# Designing a minibinder for a DUF7683 protein

Our target is a DUF7683 domain-containing protein from an unclassified Leptolyngbya.

Target sequence: MTDPIKVQTRSTSSPDSHSIIRVLRWYEKNGDRLVGETVLNTIELPDLQRLFQEAADNLMVDSYPVSVAQVEPLQRAIPEVIDLSAYDYYVGCDAI

Starting binder: QKLTMKLLMLIFLNELIVILRKNLGNLSESDRKFLKAVKKAVKEIKKDPEAAEKFYEENKDKLEEISEKFKDARRAYERFLREYERLRQ

Co-folded model of the target and the binder:
Amino acid sequence: MTDPIKVQTRSTSSPDSHSIIRVLRWYEKNGDRLVGETVLNTIELPDLQRLFQEAADNLMVDSYPVSVAQVEPLQRAIPEVIDLSAYDYYVGCDAI
Amino acid sequence: QKLTMKLLMLIFLNELIVILRKNLGNLSESDRKFLKAVKKAVKEIKKDPEAAEKFYEENKDKLEEISEKFKDARRAYERFLREYERLRQ
């Protein structure tokens, strides 16, 4: 009865594919310019929750300032050098 | 993690808070009042998902105004609008 090739319902409505990714952003200290952004591919939400001392049911969609305590685990996850004296860093999210 | 209107709005507003705080010296009084409203809205949206769309509808003129003033806010707002349209489909 249902014909898989009948794609009329699926063809006329694109399947929604929406995700949240975790990113590190850094800004100039004395300005408003976003300098860079990189994806935190190897850090999962439970690891971020532990790193920022958040509860397991917190989806961490806030922007989290990075301090000295968070640098080492974040540094391992990205190729860019983190330098807290040079920029203000935040862990945040993007929608993709 | 599946994107919802609640999460999309929270992601955008939290980024906007950072941008506005880094531009504090360039905010008008109206802009500073708006920053306070955004912080309050984040708390409300976490408790009530319907508050996300309400905030957008009530504040889209101010969001557009802010996005014209600050380049990083424009980038964030354009990203928000693109994903907002995709969620409405």
């Amino acid at each position: 009865m249902t014909d898989p090739i009948k794609v009329q319902t699926r063809s006329t409505s694109s399947p929604d594919s929406h995700s949240i990714i975790r990113v590190l952003r850094w800004y100039e200290k004395n300005g408003d310019r976003l300098v860079g952004e990189t994806v935190l591919n190897t850090i999962e939400l439970p690891d971020l929750q532990r790193l920022f001392q958040e509860a397991a049911d917190n989806l961490m969609v806030d922007s989290y300032p990075v301090s000295v305590a968070q640098v080492e685990p974040l540094q391992r996850a990205i190729p860019e050098v983190i330098d807290l004296s040079a920029y203000d860093y935040y862990v945040g999210c993007d929608a993709i | 993690q599946k994107l919802t209107m609640k999460l999309l709005m929270l992601i955008f507003l939290n980024e906007l808070i950072v941008i506005l705080r880094k531009n504090l010296g360039n905010l008008s009084e109206s802009d500073r009042k708006f920053l306070k409203a955004v912080k309050k809205a984040v708390k409300e949206i976490k408790k009530d998902p319907e508050a996300a769309e309400k905030f957008y509808e009530e504040n889209k003129d101010k969001l557009e105004e802010i996005s014209e003033k600050f380049k990083d806010a424009r980038r964030a707002y354009e990203r928000f609008l693109r994903e907002y349209e995709r969620l409405r489909q």

Every structure and binding effect here comes from computation, not from measurement.

## Round 1: Q1P, A51K, E83I

We begin with Q1P, A51K and E83I, and get a predicted gain. The binder's first residue gives up its contact with target I20, and position 51 has no steady contact before or after. In helix 4, E83 lies against target A95, while I83 covers both A95 and I96. A hydrophobic side chain plausibly suits those nonpolar neighbours, though we can't assign it the credit. All three substitutions enter the parent sequence.

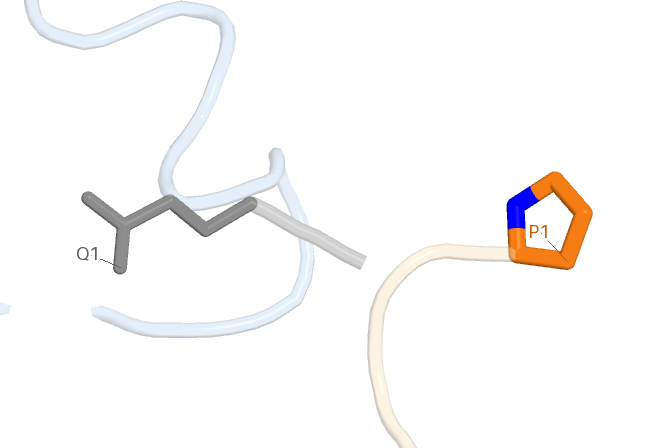
Q1P, with no target residue near enough to draw; close-ups show old side chains in gray, new ones in orange and target residues in blue. Throughout, dashed lines are the polar contacts of just the one model drawn; the text follows the consensus of the predictions, so the two can differ.

## Round 2: E15D, R75P, R79F

With E15D, R75P and R79F, the predicted loss is large. The variant can't be placed reliably, so look at what the parent offers: binder E15, R75 and R79 form salt bridges with target R25, E37 and D94, respectively. We have shortened the acid and removed both positive charges, and proline may also disrupt helix 4. We keep the parent sequence.

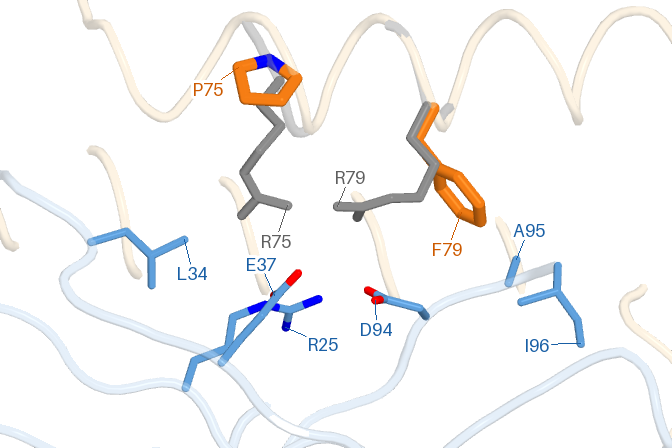
R79F and R75P overlaid on the parent's pose, near target R25, E37 and D94.

## Round 3: K22S, R86E

K22S with R86E is predicted to bind much more weakly. Binder K22, in helix 1, lies along target Y27, hydrogen-bonds to the E28 backbone and pairs with D88. Serine, short and uncharged, merely grazes target G31 and D32. Meanwhile, binder position 86 trades a hydrogen bond to the target's I96 backbone for one to H18. Losing the lysine looks costly, and neither substitution stays.

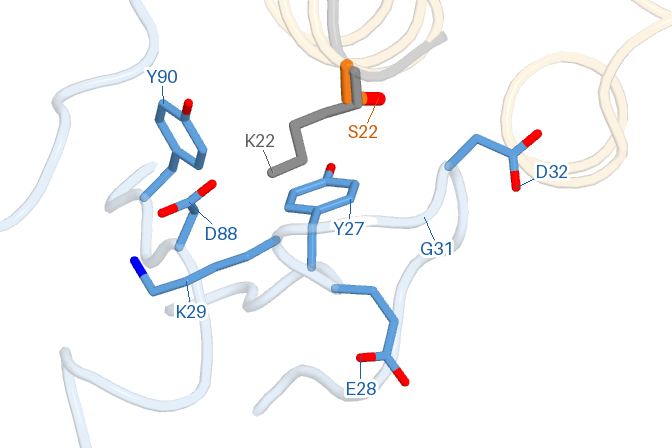
K22S among target Y27, E28, G31, D32 and D88.

## Round 4: P1Q, S28T, I83E

Next come P1Q, S28T and I83E, for a predicted loss. Binder Q1 now touches target L59, and loop position 28 remains out of steady contact. E83 reaches target A95 and I96 just as isoleucine does, so any advantage of isoleucine probably lies in its nonpolar character. Binder R86 also loses its hydrogen bond to I96. The parent sequence stands.

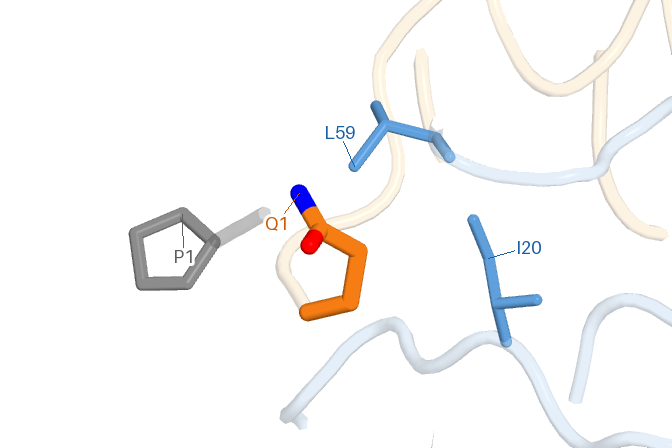
P1Q near target I20 and L59, with the old binder overlaid on the new pose.

## Round 5: L8G, K22D

L8G and K22D bring a large predicted loss, with no dependable pose. Binder L8 only brushes target A95, but glycine could loosen helix 1. Aspartate at 22 puts a negative charge where the parent pairs with target D88, which could turn attraction into repulsion. We discard both.

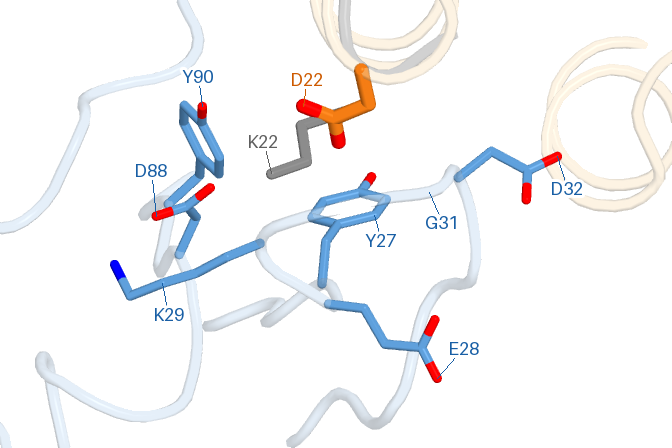
K22D overlaid on the parent's pose, near target Y27, E28 and D88.

## Round 6: I11F, N23A

The variant carrying I11F and N23A is predicted to bind more tightly. In helix 1, binder I11 sits against target I20, V61, C93 and D94. Phenylalanine keeps those contacts and extends to A95, so the ring seems to fill this largely hydrophobic patch more fully. Position 23 still rests on target D32, and binder K22 now touches D32 too. We can't separate the two substitutions, and both join the parent sequence.

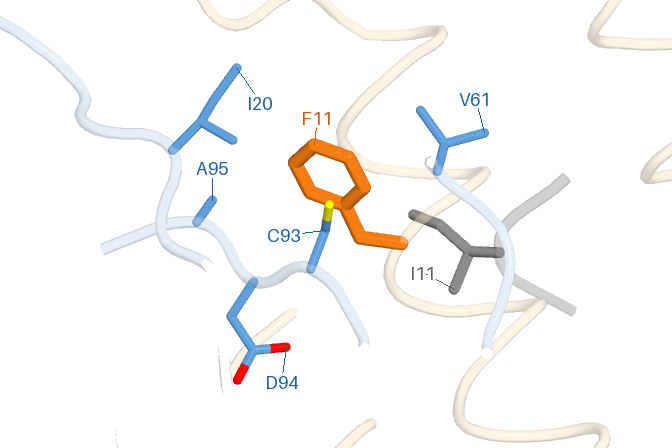
I11F against target I20, V61, C93, D94 and A95.

## Round 7: L10P, E15A, K22Q

For L10P, E15A and K22Q, we see a large predicted loss and an uncertain binding position. In the parent, L10 rests on target V61, while E15 and K22 pair with target R25 and D88. Alanine and glutamine can't form those salt bridges, and proline may distort the helix that carries them. Any of these could be responsible, and none is kept.

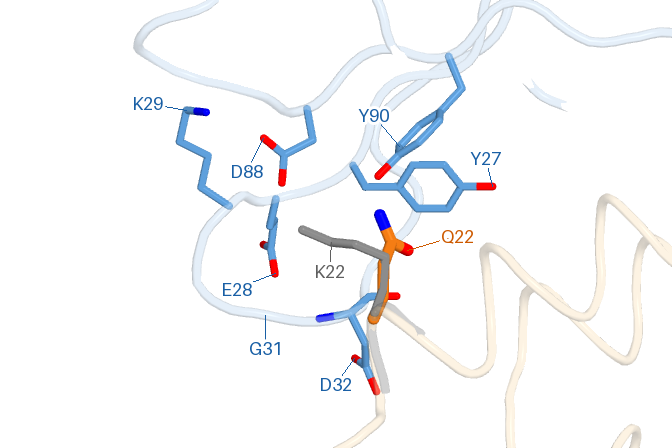
K22Q overlaid on the parent's pose, near target Y27, D32 and D88.

## Round 8: L3H, Q89T

Now take L3H and Q89T: the binder is predicted to bind far more weakly. L3, in its N-terminal loop, nestles against target I20 and A95, whereas the more polar histidine finds no lasting contact. Binder I83 also slips off target I96. Position 89 makes no steady contact either way, so suspicion falls on the missing leucine. We return to the parent sequence.

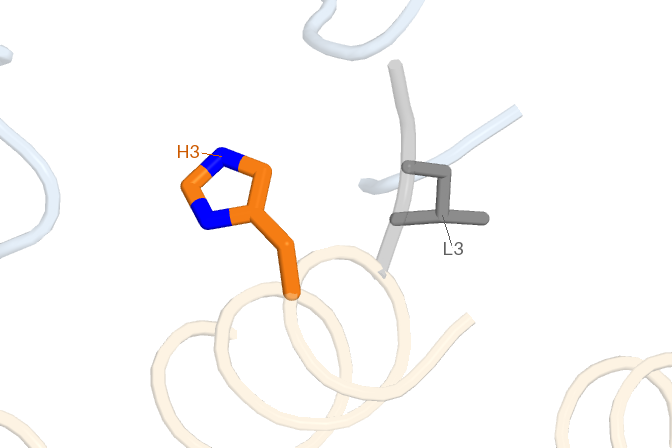
L3H with the old binder overlaid on the new pose and no target residue near enough to draw.

## Round 9: A23I, R79F, R82L

A23I, R79F and R82L give a steep predicted loss, leaving no trustworthy pose. Phenylalanine at 79 again removes the charge that pairs with target D94. Isoleucine adds branched, nonpolar bulk beside target D32, which may fit poorly. Binder R82 has no steady target contact to lose. The parent sequence is unchanged.

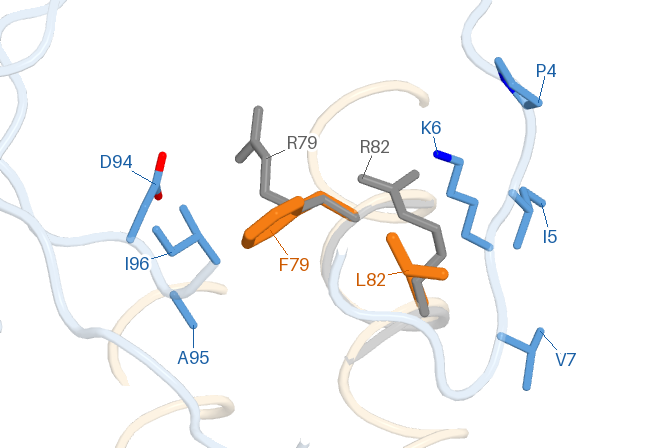
R79F and R82L overlaid on the parent's pose, with target P4 to V7 and D94 to I96.

## Round 10: L3N, L8I, R86Q

Combining L3N, L8I and R86Q also produces a large predicted loss. Asparagine, like histidine, fails to hold target I20 and A95. Binder Q86 gives up the hydrogen bond to the target's I96 backbone, and I83 loses I96 as well. Position 8 stays marginal. The binder's grip around the target's C-terminus seems to loosen, and we drop all three.

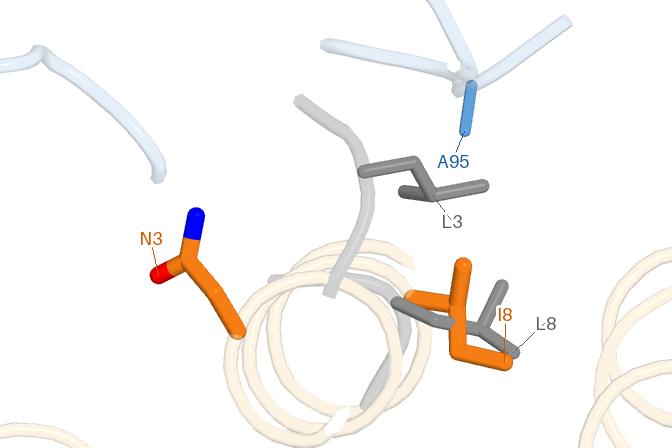
L3N and L8I with target A95, the old binder overlaid on the new pose.

## Round 11: K22D, A23V, R75E

With K22D, A23V and R75E, the design is predicted to bind much more weakly, and its placement is unresolved. The charge facing target D88 is reversed again, and a branched residue sits beside D32. Binder R75 only skims target L34 in this parent, but glutamate could be repelled by nearby E37. Acids seem poorly matched to these acidic surroundings. Nothing carries forward.

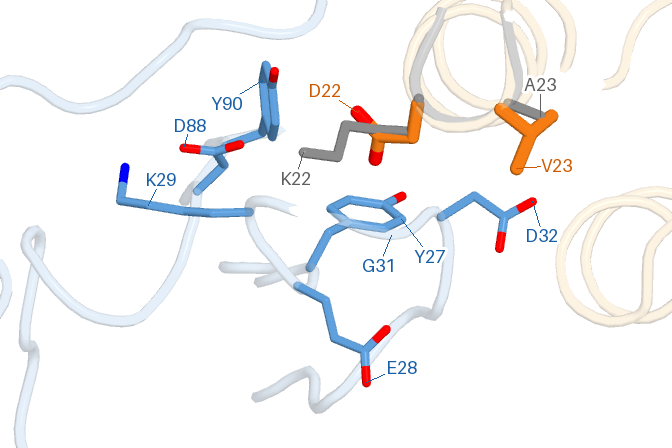
K22D and A23V overlaid on the parent's pose, near target Y27, D32 and D88.

## Round 12: K2E, N26K, R79K

K2E, N26K and R79K yield a predicted gain. Binder N26, in helix 1, hardly reaches target D32, but the longer, positive lysine forms a salt bridge with it. K79 lies less closely against target D94 than arginine does, yet keeps that salt bridge, still near the like-charged R25. Binder position 2 remains peripheral. The new charge pair is the likeliest explanation, though it isn't tested alone. This becomes the parent sequence.

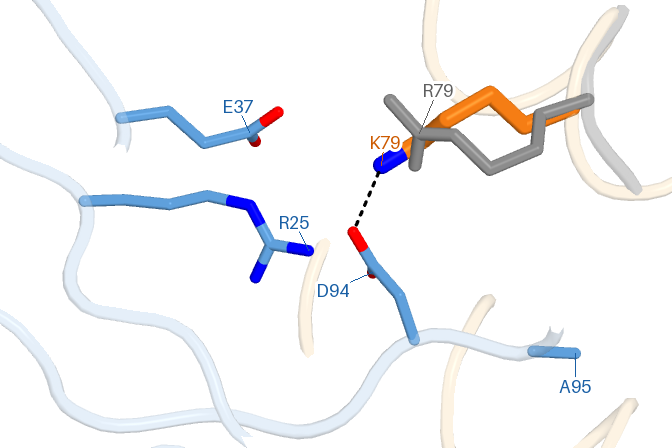
R79K near target R25, E37, D94 and A95.

## Round 13: L8K, A23K

Adding L8K and A23K leads to a predicted loss. Binder K23 gains a salt bridge and a backbone hydrogen bond with target D32, while K8 loses leucine's faint touch on A95. Elsewhere, binder L3 leaves target I20, and both I83 and R86 let go of I96. Those losses may outweigh another charge pair at D32, which K26 already engages. We keep L8 and A23.

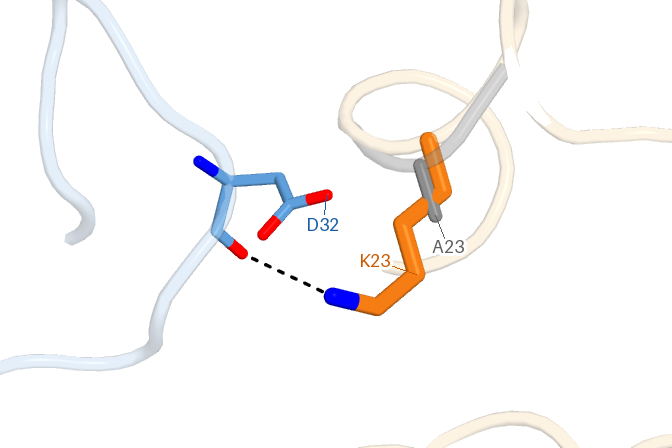
A23K beside target D32.

## Round 14: N14L, E15D, K22R

The set N14L, E15D and K22R is predicted to bind more weakly. In helix 1, N14 hydrogen-bonds to target D62 and the V61 backbone, and its own backbone bonds to S63. Leucine simply leans on V61. D15 keeps the salt bridge to target R25 but packs less against it. R22 keeps target D88 and adds a hydrogen bond to Y90, while losing one to G31. The vanished network at 14 looks the likeliest cause, and the parent sequence stays.

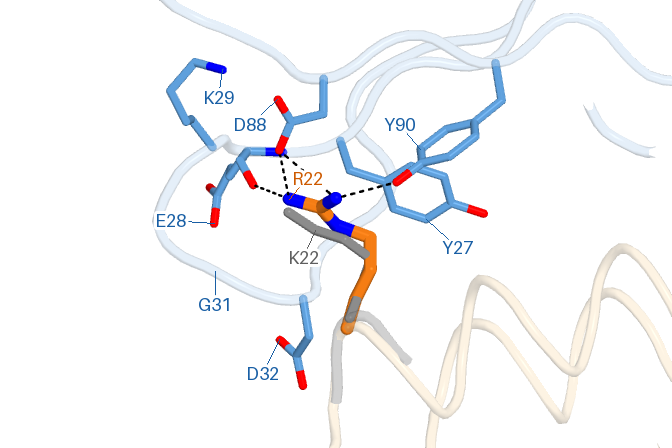
K22R among target Y27, E28, D32, D88 and Y90.

## Round 15: L3F, K26V

A large predicted loss follows L3F and K26V. Valine forfeits the salt bridge to target D32. Phenylalanine, although hydrophobic, holds none of leucine's contacts with target S19, I20 and A95. Taken with histidine and asparagine, this suggests that position 3 depends on shape as well as hydrophobicity. Neither substitution is retained.

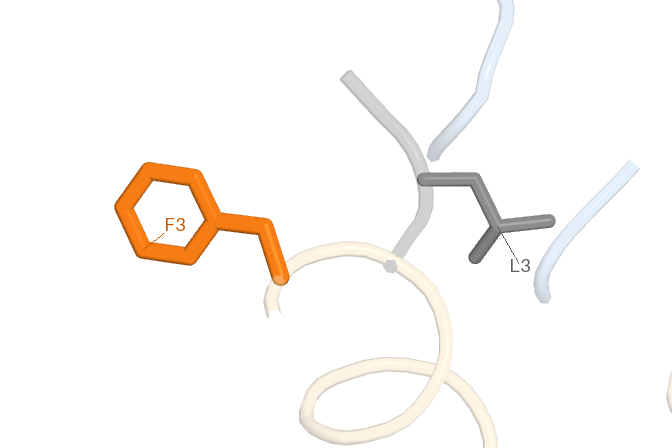
L3F with the old binder overlaid on the new pose and no target residue near enough to draw.

## Round 16: L7F, V18L, V42K

L7F, V18L and V42K come out as a predicted loss. Binder F7 settles onto target L59 and V61, L18 keeps valine's contacts with Y27 and Y90, and K42 adds a salt bridge to D62. However, binder L10 loses target V61, and N14 loses its backbone bond to S63. Perhaps the extra bulk nudges helix 1, but the contacts don't settle it. We stay with the parent sequence.

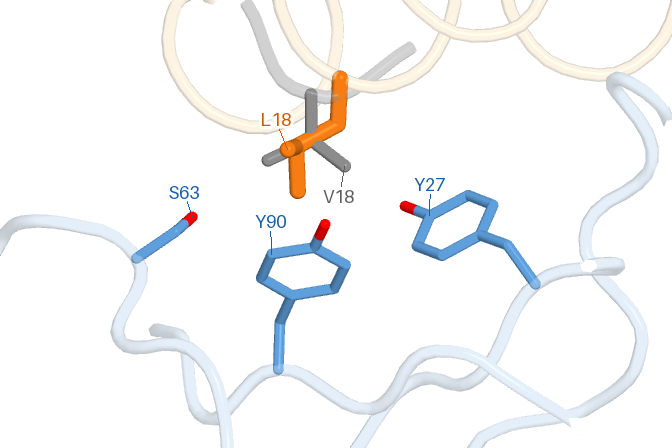
V18L near target Y27, S63 and Y90.

## The resulting design

Our best design comes from round 12 and carries Q1P, K2E, I11F, N23A, N26K, A51K, R79K and E83I. It is predicted to bind much more tightly than the starting binder, with a confidently modelled interface.

Final binder: PELTMKLLMLFFLNELIVILRKALGKLSESDRKFLKAVKKAVKEIKKDPEKAEKFYEENKDKLEEISEKFKDARRAYEKFLRIYERLRQ

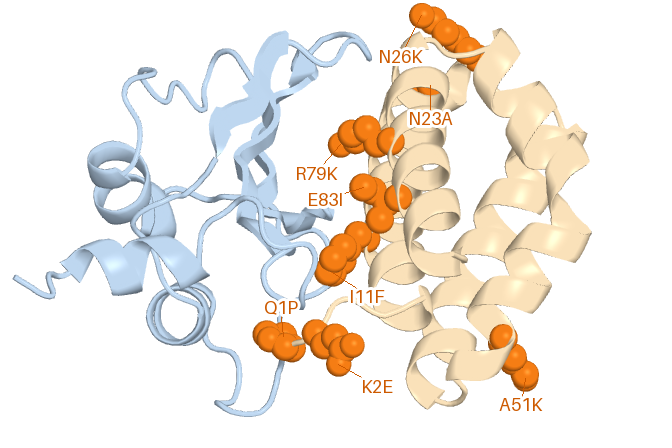
The final complex, with the target in pale blue, the binder in pale orange and side chains that differ from the start as orange spheres.

## What this target wants from a binder

Remember that substitutions always come in groups, so single-position preferences are inferences. The predictions favor a hydrophobic anchor: binder F11 on target I20, V61, C93 and A95, supported by L3 on I20 and A95, L10 on V61, and I83 on A95 and I96. Binder V18 covers target Y27 and Y90.

Around that anchor, they favor matched polar groups. Binder N14 hydrogen-bonds to target V61 through S63, E15 pairs with R25, and R86 holds the I96 backbone. Positive side chains at binder positions 22, 26, 46, 75 and 79 meet target D88, D32, D62, E37 and D94, respectively. Alanine serves at binder position 23.

The predictions argue against removing or reversing those charges, replacing L3, enlarging A23, or putting proline or glycine inside the contacting helices. They also caution against adding a salt bridge when established contacts are lost along with it.